Client: The target is a DUF2642 domain-containing protein from Bacillales.
Target sequence: MGTDIIVIFNGTDYMYIPIIHIHSFCPLKKNELDTLAPIESSSIKTGGNNHELSLRVTLHQAQGKSTEIYLIDDQPLHGYITEIMDDYFEFYSPIYKTMYISTKHLKWLIPYPTNECPYGLNNLKFQLSAVTEASVDTFKNKIEKFIDKIIVFNIGGSKSHIGTIKNVEEQVVLLEAARAVKDYINIDHIKTIHGV
Starting binder sequence: RSLELKFRDPDGETETREIPIADNGFIIFNLNLSDGYAIIQASFNGDKFRLEVERGNKDYVEKEVIETEDEEELFELLFERLEEAQ

Predicted starting complex, target first:
Amino acid sequence: MGTDIIVIFNGTDYMYIPIIHIHSFCPLKKNELDTLAPIESSSIKTGGNNHELSLRVTLHQAQGKSTEIYLIDDQPLHGYITEIMDDYFEFYSPIYKTMYISTKHLKWLIPYPTNECPYGLNNLKFQLSAVTEASVDTFKNKIEKFIDKIIVFNIGGSKSHIGTIKNVEEQVVLLEAARAVKDYINIDHIKTIHGV
Amino acid sequence: RSLELKFRDPDGETETREIPIADNGFIIFNLNLSDGYAIIQASFNGDKFRLEVERGNKDYVEKEVIETEDEEELFELLFERLEEAQ
Repeated sequence: MGTDIIVIFNGTDYMYIPIIHIHSFCPLKKNELDTLAPIESSSIKTGGNNHELSLRVTLHQAQGKSTEIYLIDDQPLHGYITEIMDDYFEFYSPIYKTMYISTKHLKWLIPYPTNECPYGLNNLKFQLSAVTEASVDTFKNKIEKFIDKIIVFNIGGSKSHIGTIKNVEEQVVLLEAARAVKDYINIDHIKTIHGV
Repeated sequence: RSLELKFRDPDGETETREIPIADNGFIIFNLNLSDGYAIIQASFNGDKFRLEVERGNKDYVEKEVIETEDEEELFELLFERLEEAQ
């Protein structure tokens, strides 16, 4: 069904973490000092039946709600999941607009409390009307729709690759950067793509 | 208290994060197994700790509840049950 998942309540947020990327974990003790009583926060988890909490179910329950997502790099993305496909999902960011996120690169997801919006933008609910689109089932096929268009890729770290997609092969995207430099990018390493 | 997670992404890059767990927080592992599922939950309630293990398939559900006041014992039991589920 979906990918195995860990759910952690840290006192404020519910964190939904796919196990596939976890190499190891261990507890760390903290000092025994009085702490504030934890505050129950809103989450997309609604019941005590945790065997229904898979990554795919989690993504669908988060759809349309303000969410913070993390990839393997240091910068979270804030926005909304708008559509969910076989191996990627569409995510709207107020900063980058429509993004396409490779699901296997998702490190964790944190829903916002009910009625909060990223950056204080209370009108972020967009008509998800639609994106045009011929729903495109796979990330590779989505990339193919951008042939001859300028796209920004994130493949790890803080670096982006920017260029025009010239060709898409089975495992590789050919990108032409500024000054006609050709980059060959492994599709499996692409974490996000978005337009300019 | 907190949980240290070490991540390895599909590209082989690694990253370590420390995630705090509230005094009334929890950790839930939701596992898909070849013949069913396992849900293993560690709960913290002040100085009372609870491990709940649910295993099942389309035919049956088994549940186990263990309580302790020893945080180290809670995590040892958690890891033991995680290894048994694999």
Every structure and every verdict here is computed; nothing has been measured. The first candidate carries S2→E/E4→L, both on the binder's first strand. How does it compare with the starting design, our first baseline?

Consultant: No predicted change: it performs level with the baseline in silico, so the baseline stays. Binder residue 2 keeps its backbone H-bond with the target's L28, and E2 also rests against that residue. At position 4, leucine keeps everything glutamate had: the backbone H-bond with the target's C26 and packing on C26 and L28. With the old contacts intact on both sides, a level result is unsurprising.

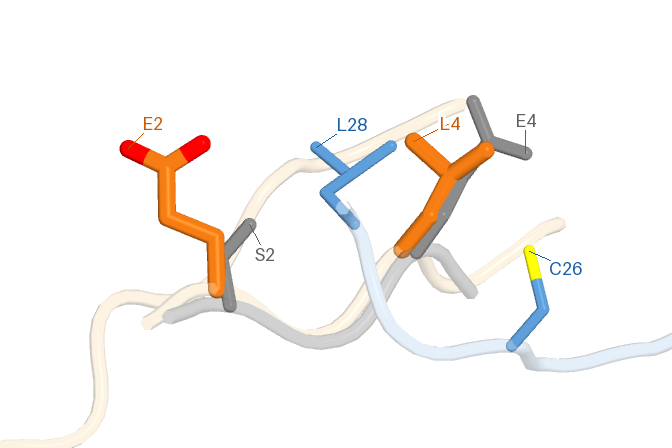
S2→E and E4→L beside the target's C26 and L28, with old side chains in gray, new ones in orange and target residues in blue. Each close-up shows one of several predicted models, with close polar atoms joined by dashes; the text goes by what most predictions agree on, which may be fewer bonds.

Client: The next candidate has E4→L again, now with F75→W on the binder's helix, and S2 left alone. What is predicted?

Consultant: A predicted gain, so L4 and W75 are carried forward into a new baseline. L4 again holds the backbone H-bond with the target's C26 and packs on C26 and L28. W75 sits on the target's P27, just as F75 did. Elsewhere, the binder's K6 now packs on the target's H23, while its D11 loses a salt bridge with K191. Since L4 brought no gain beside E2, the larger aromatic surface of W75 may be helping, but no candidate tests it alone.

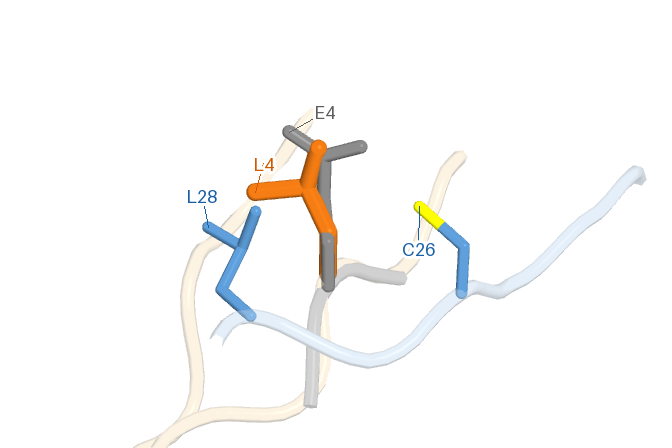
E4→L beside the target's C26 and L28.

Client: Now L5→Y/D9→E/N30→V: one change on strand 1, one in the loop after it, one on strand 3. Where does that land?

Consultant: It underperforms in silico by a wide margin, and the baseline is unchanged. Y5 still packs on the target's I22 and F25 but trades I17 for I8. E9 keeps both of D9's salt bridges, with the target's K107 and K191, and V30 keeps its backbone H-bond with I5. Yet the whole pose shifts: the binder's L3 leaves the target's F25 and C26, and E15 loses its H-bond to Y70. Tyrosine's extra bulk in a snug hydrophobic spot is one possible cause, though the three changes can't be separated.

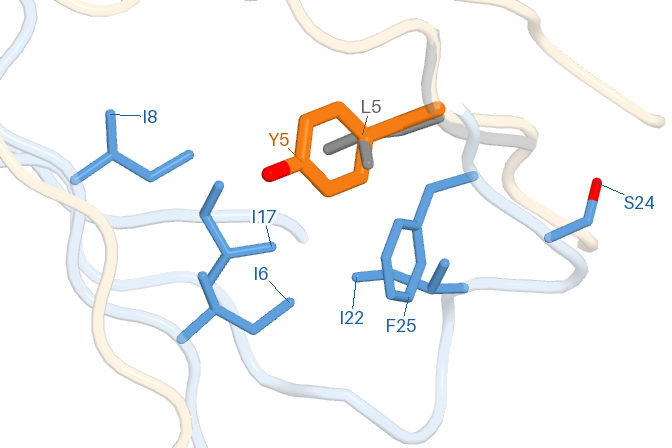
L5→Y among the target's I6, I8, I17, I22, S24 and F25.

Client: Take L3→V/K6→T/E13→P. The first two are on strand 1, the third in the loop that follows. Does this trio help or hurt?

Consultant: It outperforms the baseline in silico, so V3, T6 and P13 all join the new baseline. Lysine and threonine at position 6 both make backbone H-bonds with the target's H23 and S24 and pack on H23; threonine adds an H-bond to S24. V3 keeps the target's F25 but gives up C26. Position 13 has no steady target contact before or after. Around them, the binder's R8 gains an H-bond to H23, and D11 regains its salt bridge with K191. A small polar side chain plausibly suits the spot beside S24, but the credit belongs to the trio.

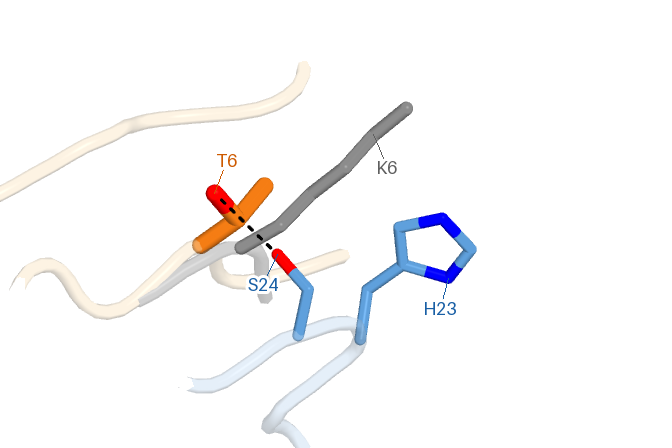
K6→T beside the target's H23 and S24.

Client: The next candidate is L4→W/I19→L/F26→H, with one change on each of the first three strands. What do the predictions say?

Consultant: A large predicted loss; the baseline holds. W4 keeps the backbone H-bond with the target's C26, but its side chain now lies on L28 and K29 instead of C26 and L28. L19 packs on I8 and M15 as isoleucine did, and H26 still pairs with F9 through the backbone and packs on F9 and Y14. The binder's A22 loses its own backbone H-bond with F9, and R8 its H-bond to H23. Histidine is more polar than phenylalanine, which may suit the aromatic pair F9 and Y14 less well, but the trio doesn't isolate it.

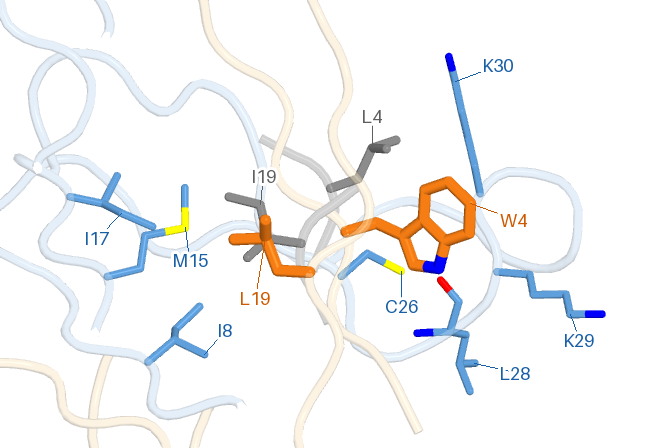
L4→W and I19→L near the target's I8, M15, I17, C26, L28, K29 and K30.

Client: What about A22→S/F29→L? Residue 22 is in the loop before strand 3, and 29 is on that strand.

Consultant: Affinity is expected to stay about where it was, and the baseline remains. S22 exchanges a backbone H-bond with the target's F9 for one with N10, and its side chain adds an H-bond to the backbone of G11. L29 packs on I6 and F25, as phenylalanine did. Some binder side chains leave the target's F25 while L78 arrives there. Leucine is still hydrophobic, which may be why position 29 accepts it.

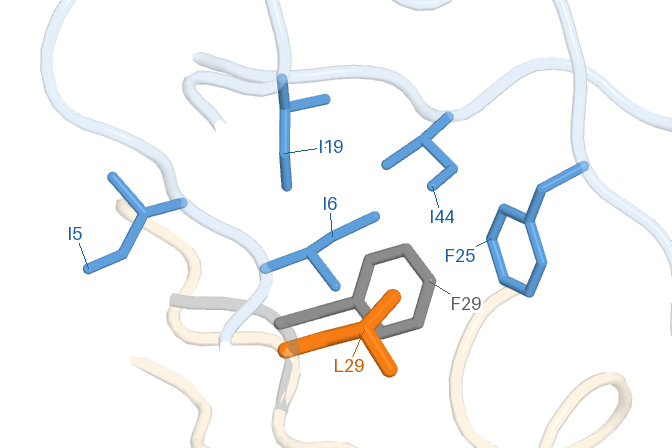
F29→L among the target's I5, I6, I19, F25 and I44.

Client: Then T6→K/F79→Q, which puts lysine back at position 6 and changes a helix residue. Better or worse?

Consultant: Far worse in silico, so neither change is kept. K6 retains the backbone H-bonds with the target's H23 and S24 and the packing on H23, but not the side-chain H-bond to S24. Q79 gives up F25 and P27 and rests on I39 instead. The binder's D11 also loses its salt bridge with K191. Polar glutamine is probably a poor replacement for phenylalanine against F25 and P27, although K6 may share the blame.

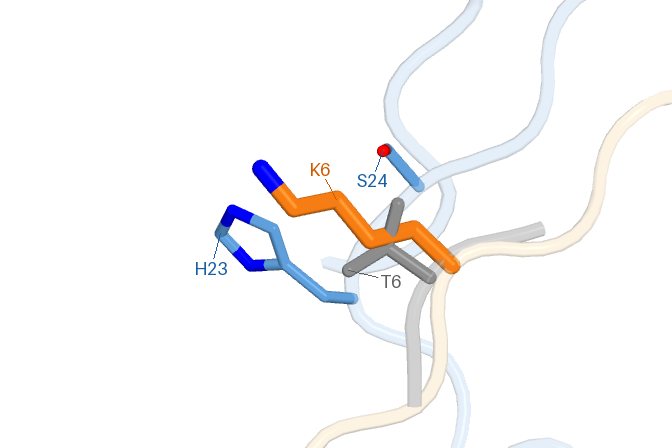
T6→K beside the target's H23 and S24.

Client: The next candidate puts two glycines side by side in the loop after strand 1: R8→G/D9→G. What follows?

Consultant: This pair is expected to reduce affinity sharply, and the baseline stays. G8 keeps the backbone H-bond with the target's H21 and reaches H23 through its backbone, where arginine used its side chain. The larger loss is at position 9: aspartate packed on I72 and K107 and made salt bridges with K107 and K191, while G9 only grazes H23. The pose shifts too. With no charge to offer the two lysines, G9 is the likelier culprit, though the pair was changed together.

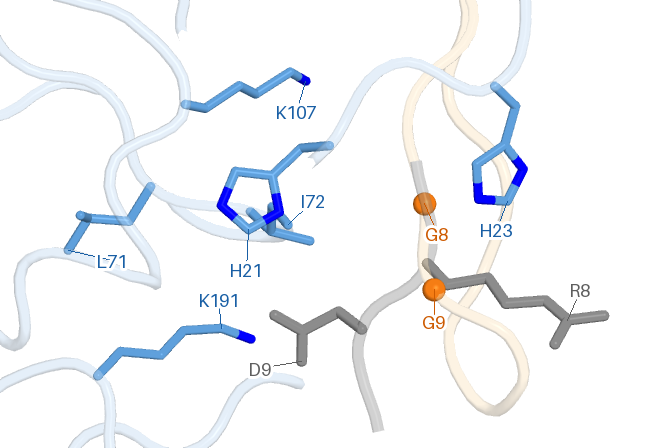
R8→G and D9→G near the target's H21, H23, L71, I72, K107 and K191.

Client: How does T6→K/F7→Y/F26→H fare? It revisits positions 6 and 26 and adds a hydroxyl at 7, on strand 1.

Consultant: It underperforms in silico, and the baseline is kept. Y7 packs on the same five target residues as F7: I17, H21, I22, K107 and W108. H26 also keeps its contacts with F9 and Y14. K6 again lacks the H-bond to S24, and the binder's A22 loses its backbone H-bond with F9. The missing polar contact at S24 may contribute; the contacts alone don't settle how much each change costs.

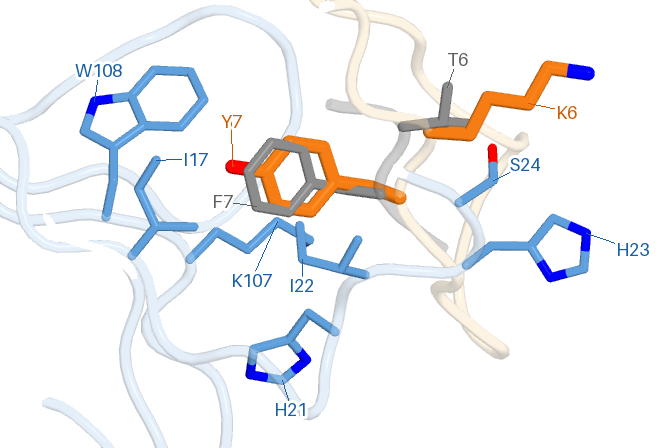
F7→Y and T6→K near the target's I17, H21, I22, H23, S24, K107 and W108.

Client: Now R1→Q/F79→L, at the binder's first residue and on its helix. What is the verdict?

Consultant: No real difference is predicted, so the baseline stands. R1 has only a faint contact with the target's L28, whereas Q1 packs on K30. L79 holds on to F25 but lets go of P27, and the neighboring L78 now reaches F25 as well. Leucine, unlike glutamine, keeps position 79 hydrophobic, which may explain why this change is tolerated.

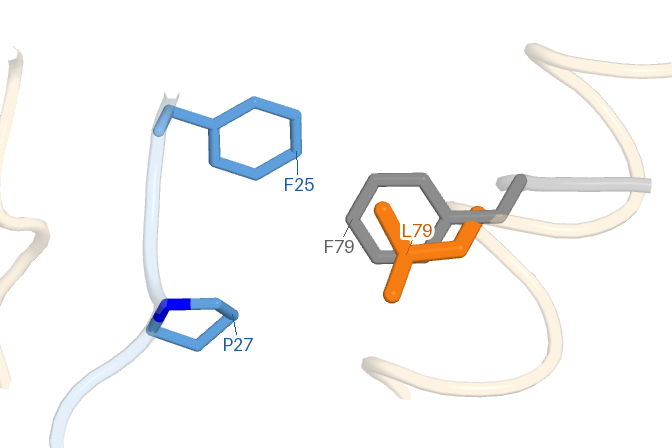
F79→L beside the target's F25 and P27.

Client: And R1→K/F7→Y/K63→D, with residue 63 out on strand 6?

Consultant: A predicted loss, and the baseline is not replaced. K1 makes only light contact around the target's L28, K30 and N31. Y7 once more matches F7 residue for residue. K63 merely brushed N49, and D63 has no steady contact. Nothing important disappears, so the contacts don't explain the result, and no single change can be blamed.

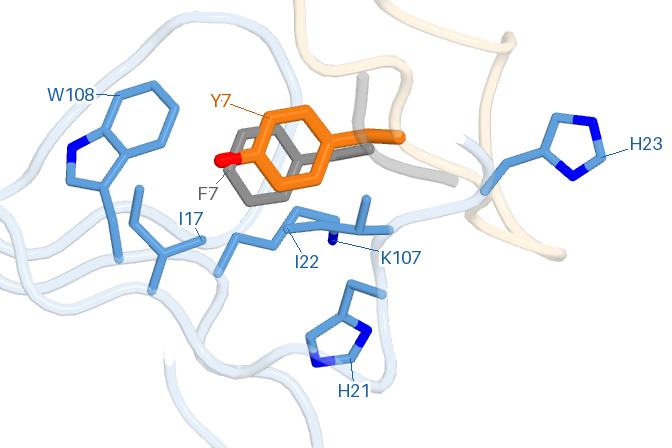
F7→Y among the target's I17, H21, I22, H23, K107 and W108.

Client: Next, D9→N/I27→M/Y37→A: the loop after strand 1, then strands 3 and 4. What is expected?

Consultant: A steep predicted loss; the baseline carries on. N9 still packs on the target's I72 but loses K107 and both salt bridges, with K107 and K191. M27 keeps I8 and F25 and drops I6, while A37 no longer reaches H51. The binder's R8 finds a new salt bridge with E40, but R17 loses the one with D74. Neutral asparagine can't replace aspartate's charge, a likely part of the cost, with the other two changes also in play.

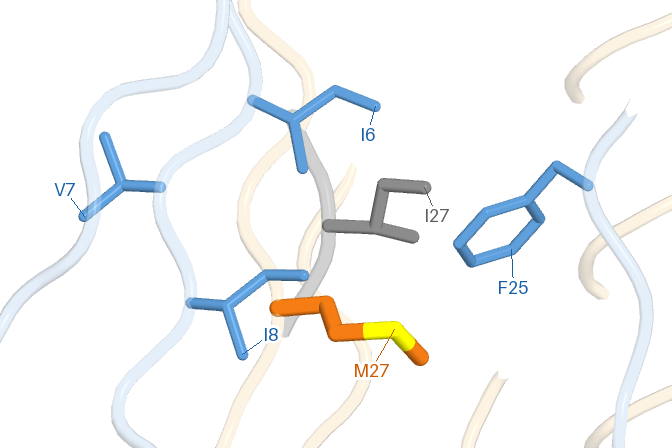
I27→M among the target's I6, V7, I8 and F25.

Client: What happens with R8→T/P10→E/D11→A, all in that same loop?

Consultant: The trio underperforms the baseline in silico and is dropped. T8 keeps the backbone H-bond with the target's H21 but packs on H23 where arginine made an H-bond. E10 has only light contacts near H105, D188 and H189, little more than proline had. A11 still packs on H189, without aspartate's H-bond there or its salt bridge with K191. Losing that charge pair is a reasonable explanation, though not an isolated one.

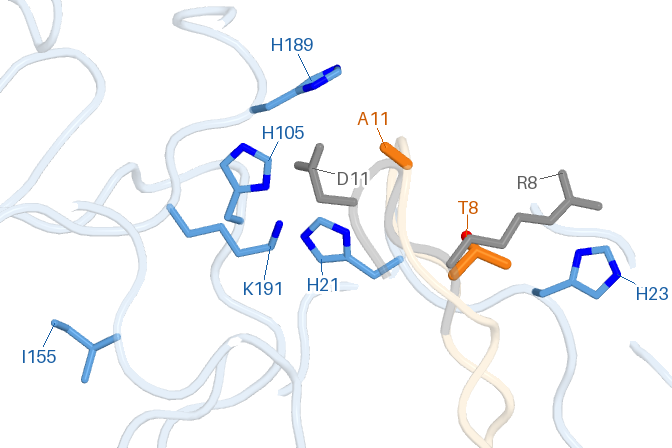
R8→T and D11→A near the target's H21, H23, H105, I155, H189 and K191.

Client: Then P20→I/E54→D, at the end of strand 2 and on strand 5. Any effect?

Consultant: None to speak of: predicted affinity is about level, and the baseline remains. P20 packs on the target's N10, while I20 only skims I8 and N10. Shortening E54 to aspartate costs its H-bond to H51. The binder's A22 also loses its backbone H-bond with F9, while V3 picks up packing on P27. These contacts seem to matter little to the prediction, at least when changed together.

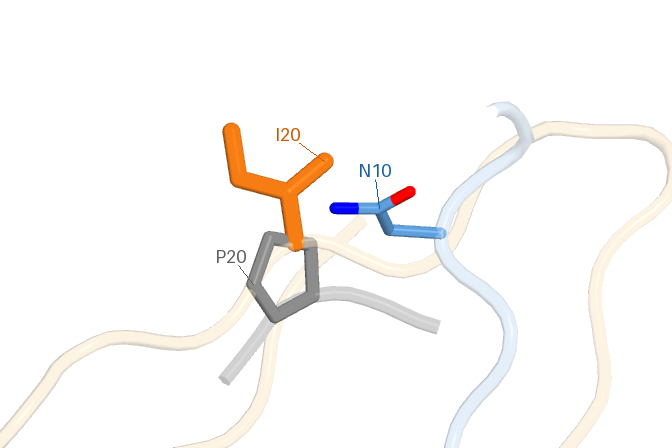
P20→I beside the target's N10.

Client: Consider D9→L/F26→Y, in the loop after strand 1 and on strand 3. How does it rank?

Consultant: Far below the baseline in silico, which therefore stays as it is. L9 packs on the target's H21 and K107 but loses I72 and the salt bridges with K107 and K191. Y26 keeps the backbone H-bond with F9 and the packing on F9 and Y14. The binder's E15 gains a salt bridge with K107, yet D11 loses its H-bond to H189. An uncharged leucine facing two lysines is the likelier problem, since Y26 preserves its contacts.

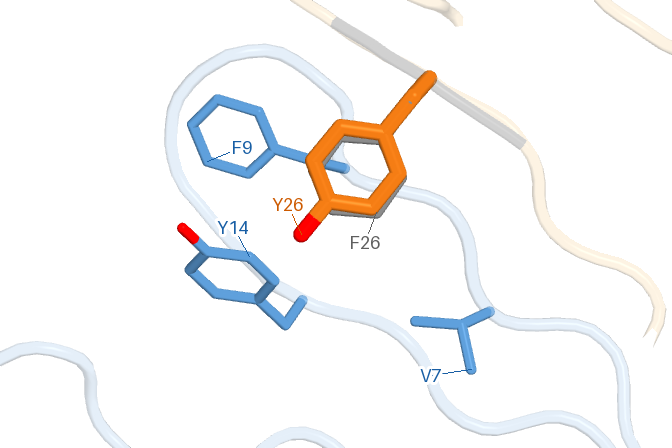
F26→Y near the target's V7, F9 and Y14, with the old binder laid onto the new pose.

Client: Which design comes out best overall, and what separates it from the start?

Consultant: The baseline set by L3→V/K6→T/E13→P, which also carries E4→L and F75→W. Those five changes together give a large predicted gain over the starting design.
Best design sequence: RSVLLTFRDPDGPTETREIPIADNGFIIFNLNLSDGYAIIQASFNGDKFRLEVERGNKDYVEKEVIETEDEEELWELLFERLEEAQ

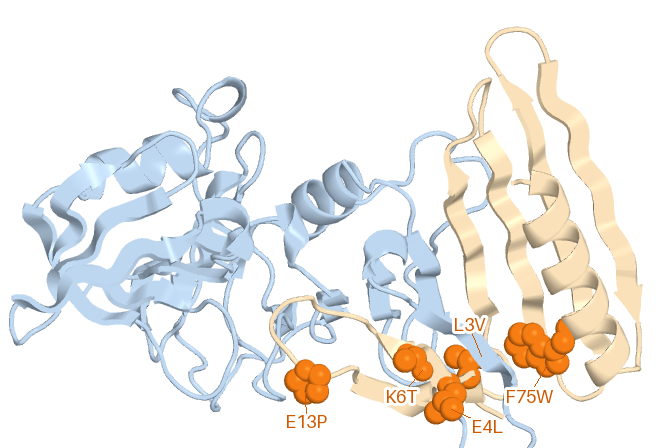
The whole complex, with the target in pale blue, the binder in pale orange and the side chains that differ from the start as orange spheres.

Client: So what does this target want from a binder?

Consultant: The predictions favor two binder strands pairing with the target through their backbones. Binder strand 1 lines up with the target's H21 to L28, and strand 3 with I5 to F9. Between those anchors, side chains do the sorting.

Hydrophobic side chains suit the binder's positions 3, 4, 5, 7, 19, 27 and 29, plus 75 and 79 on the helix, where the target offers I6, I8, I17, F25, P27 and L28. Size matters less at some of these: leucine is tolerated at 29 and 79, each in a level pair. Glutamine at 79 appears in a far worse one. Keep phenylalanine at 7, since tyrosine appears in two losing trios, though never alone. Phenylalanine at 26 is also the safer choice, as histidine and tyrosine appear only in losing candidates.

At position 6, favor threonine, which can H-bond to the target's S24. Lysine there returns only in losing company.

In the loop after strand 1, keep acids at 9 and 11 to meet the target's K107 and K191. All three candidates that removed the charge at 9 fall far behind, each with other changes present. Glutamate at 9 keeps the salt bridges but also sits in a far worse trio, so aspartate remains the better-supported choice. R17 opposite the target's D74 follows the same logic of opposite charges, though no candidate changes it directly.

The binder's positions 20, 22 and 54 look more forgiving, judging from level pairs. What to avoid, then, is an uncharged residue at 9 or a polar one against F25 and P27.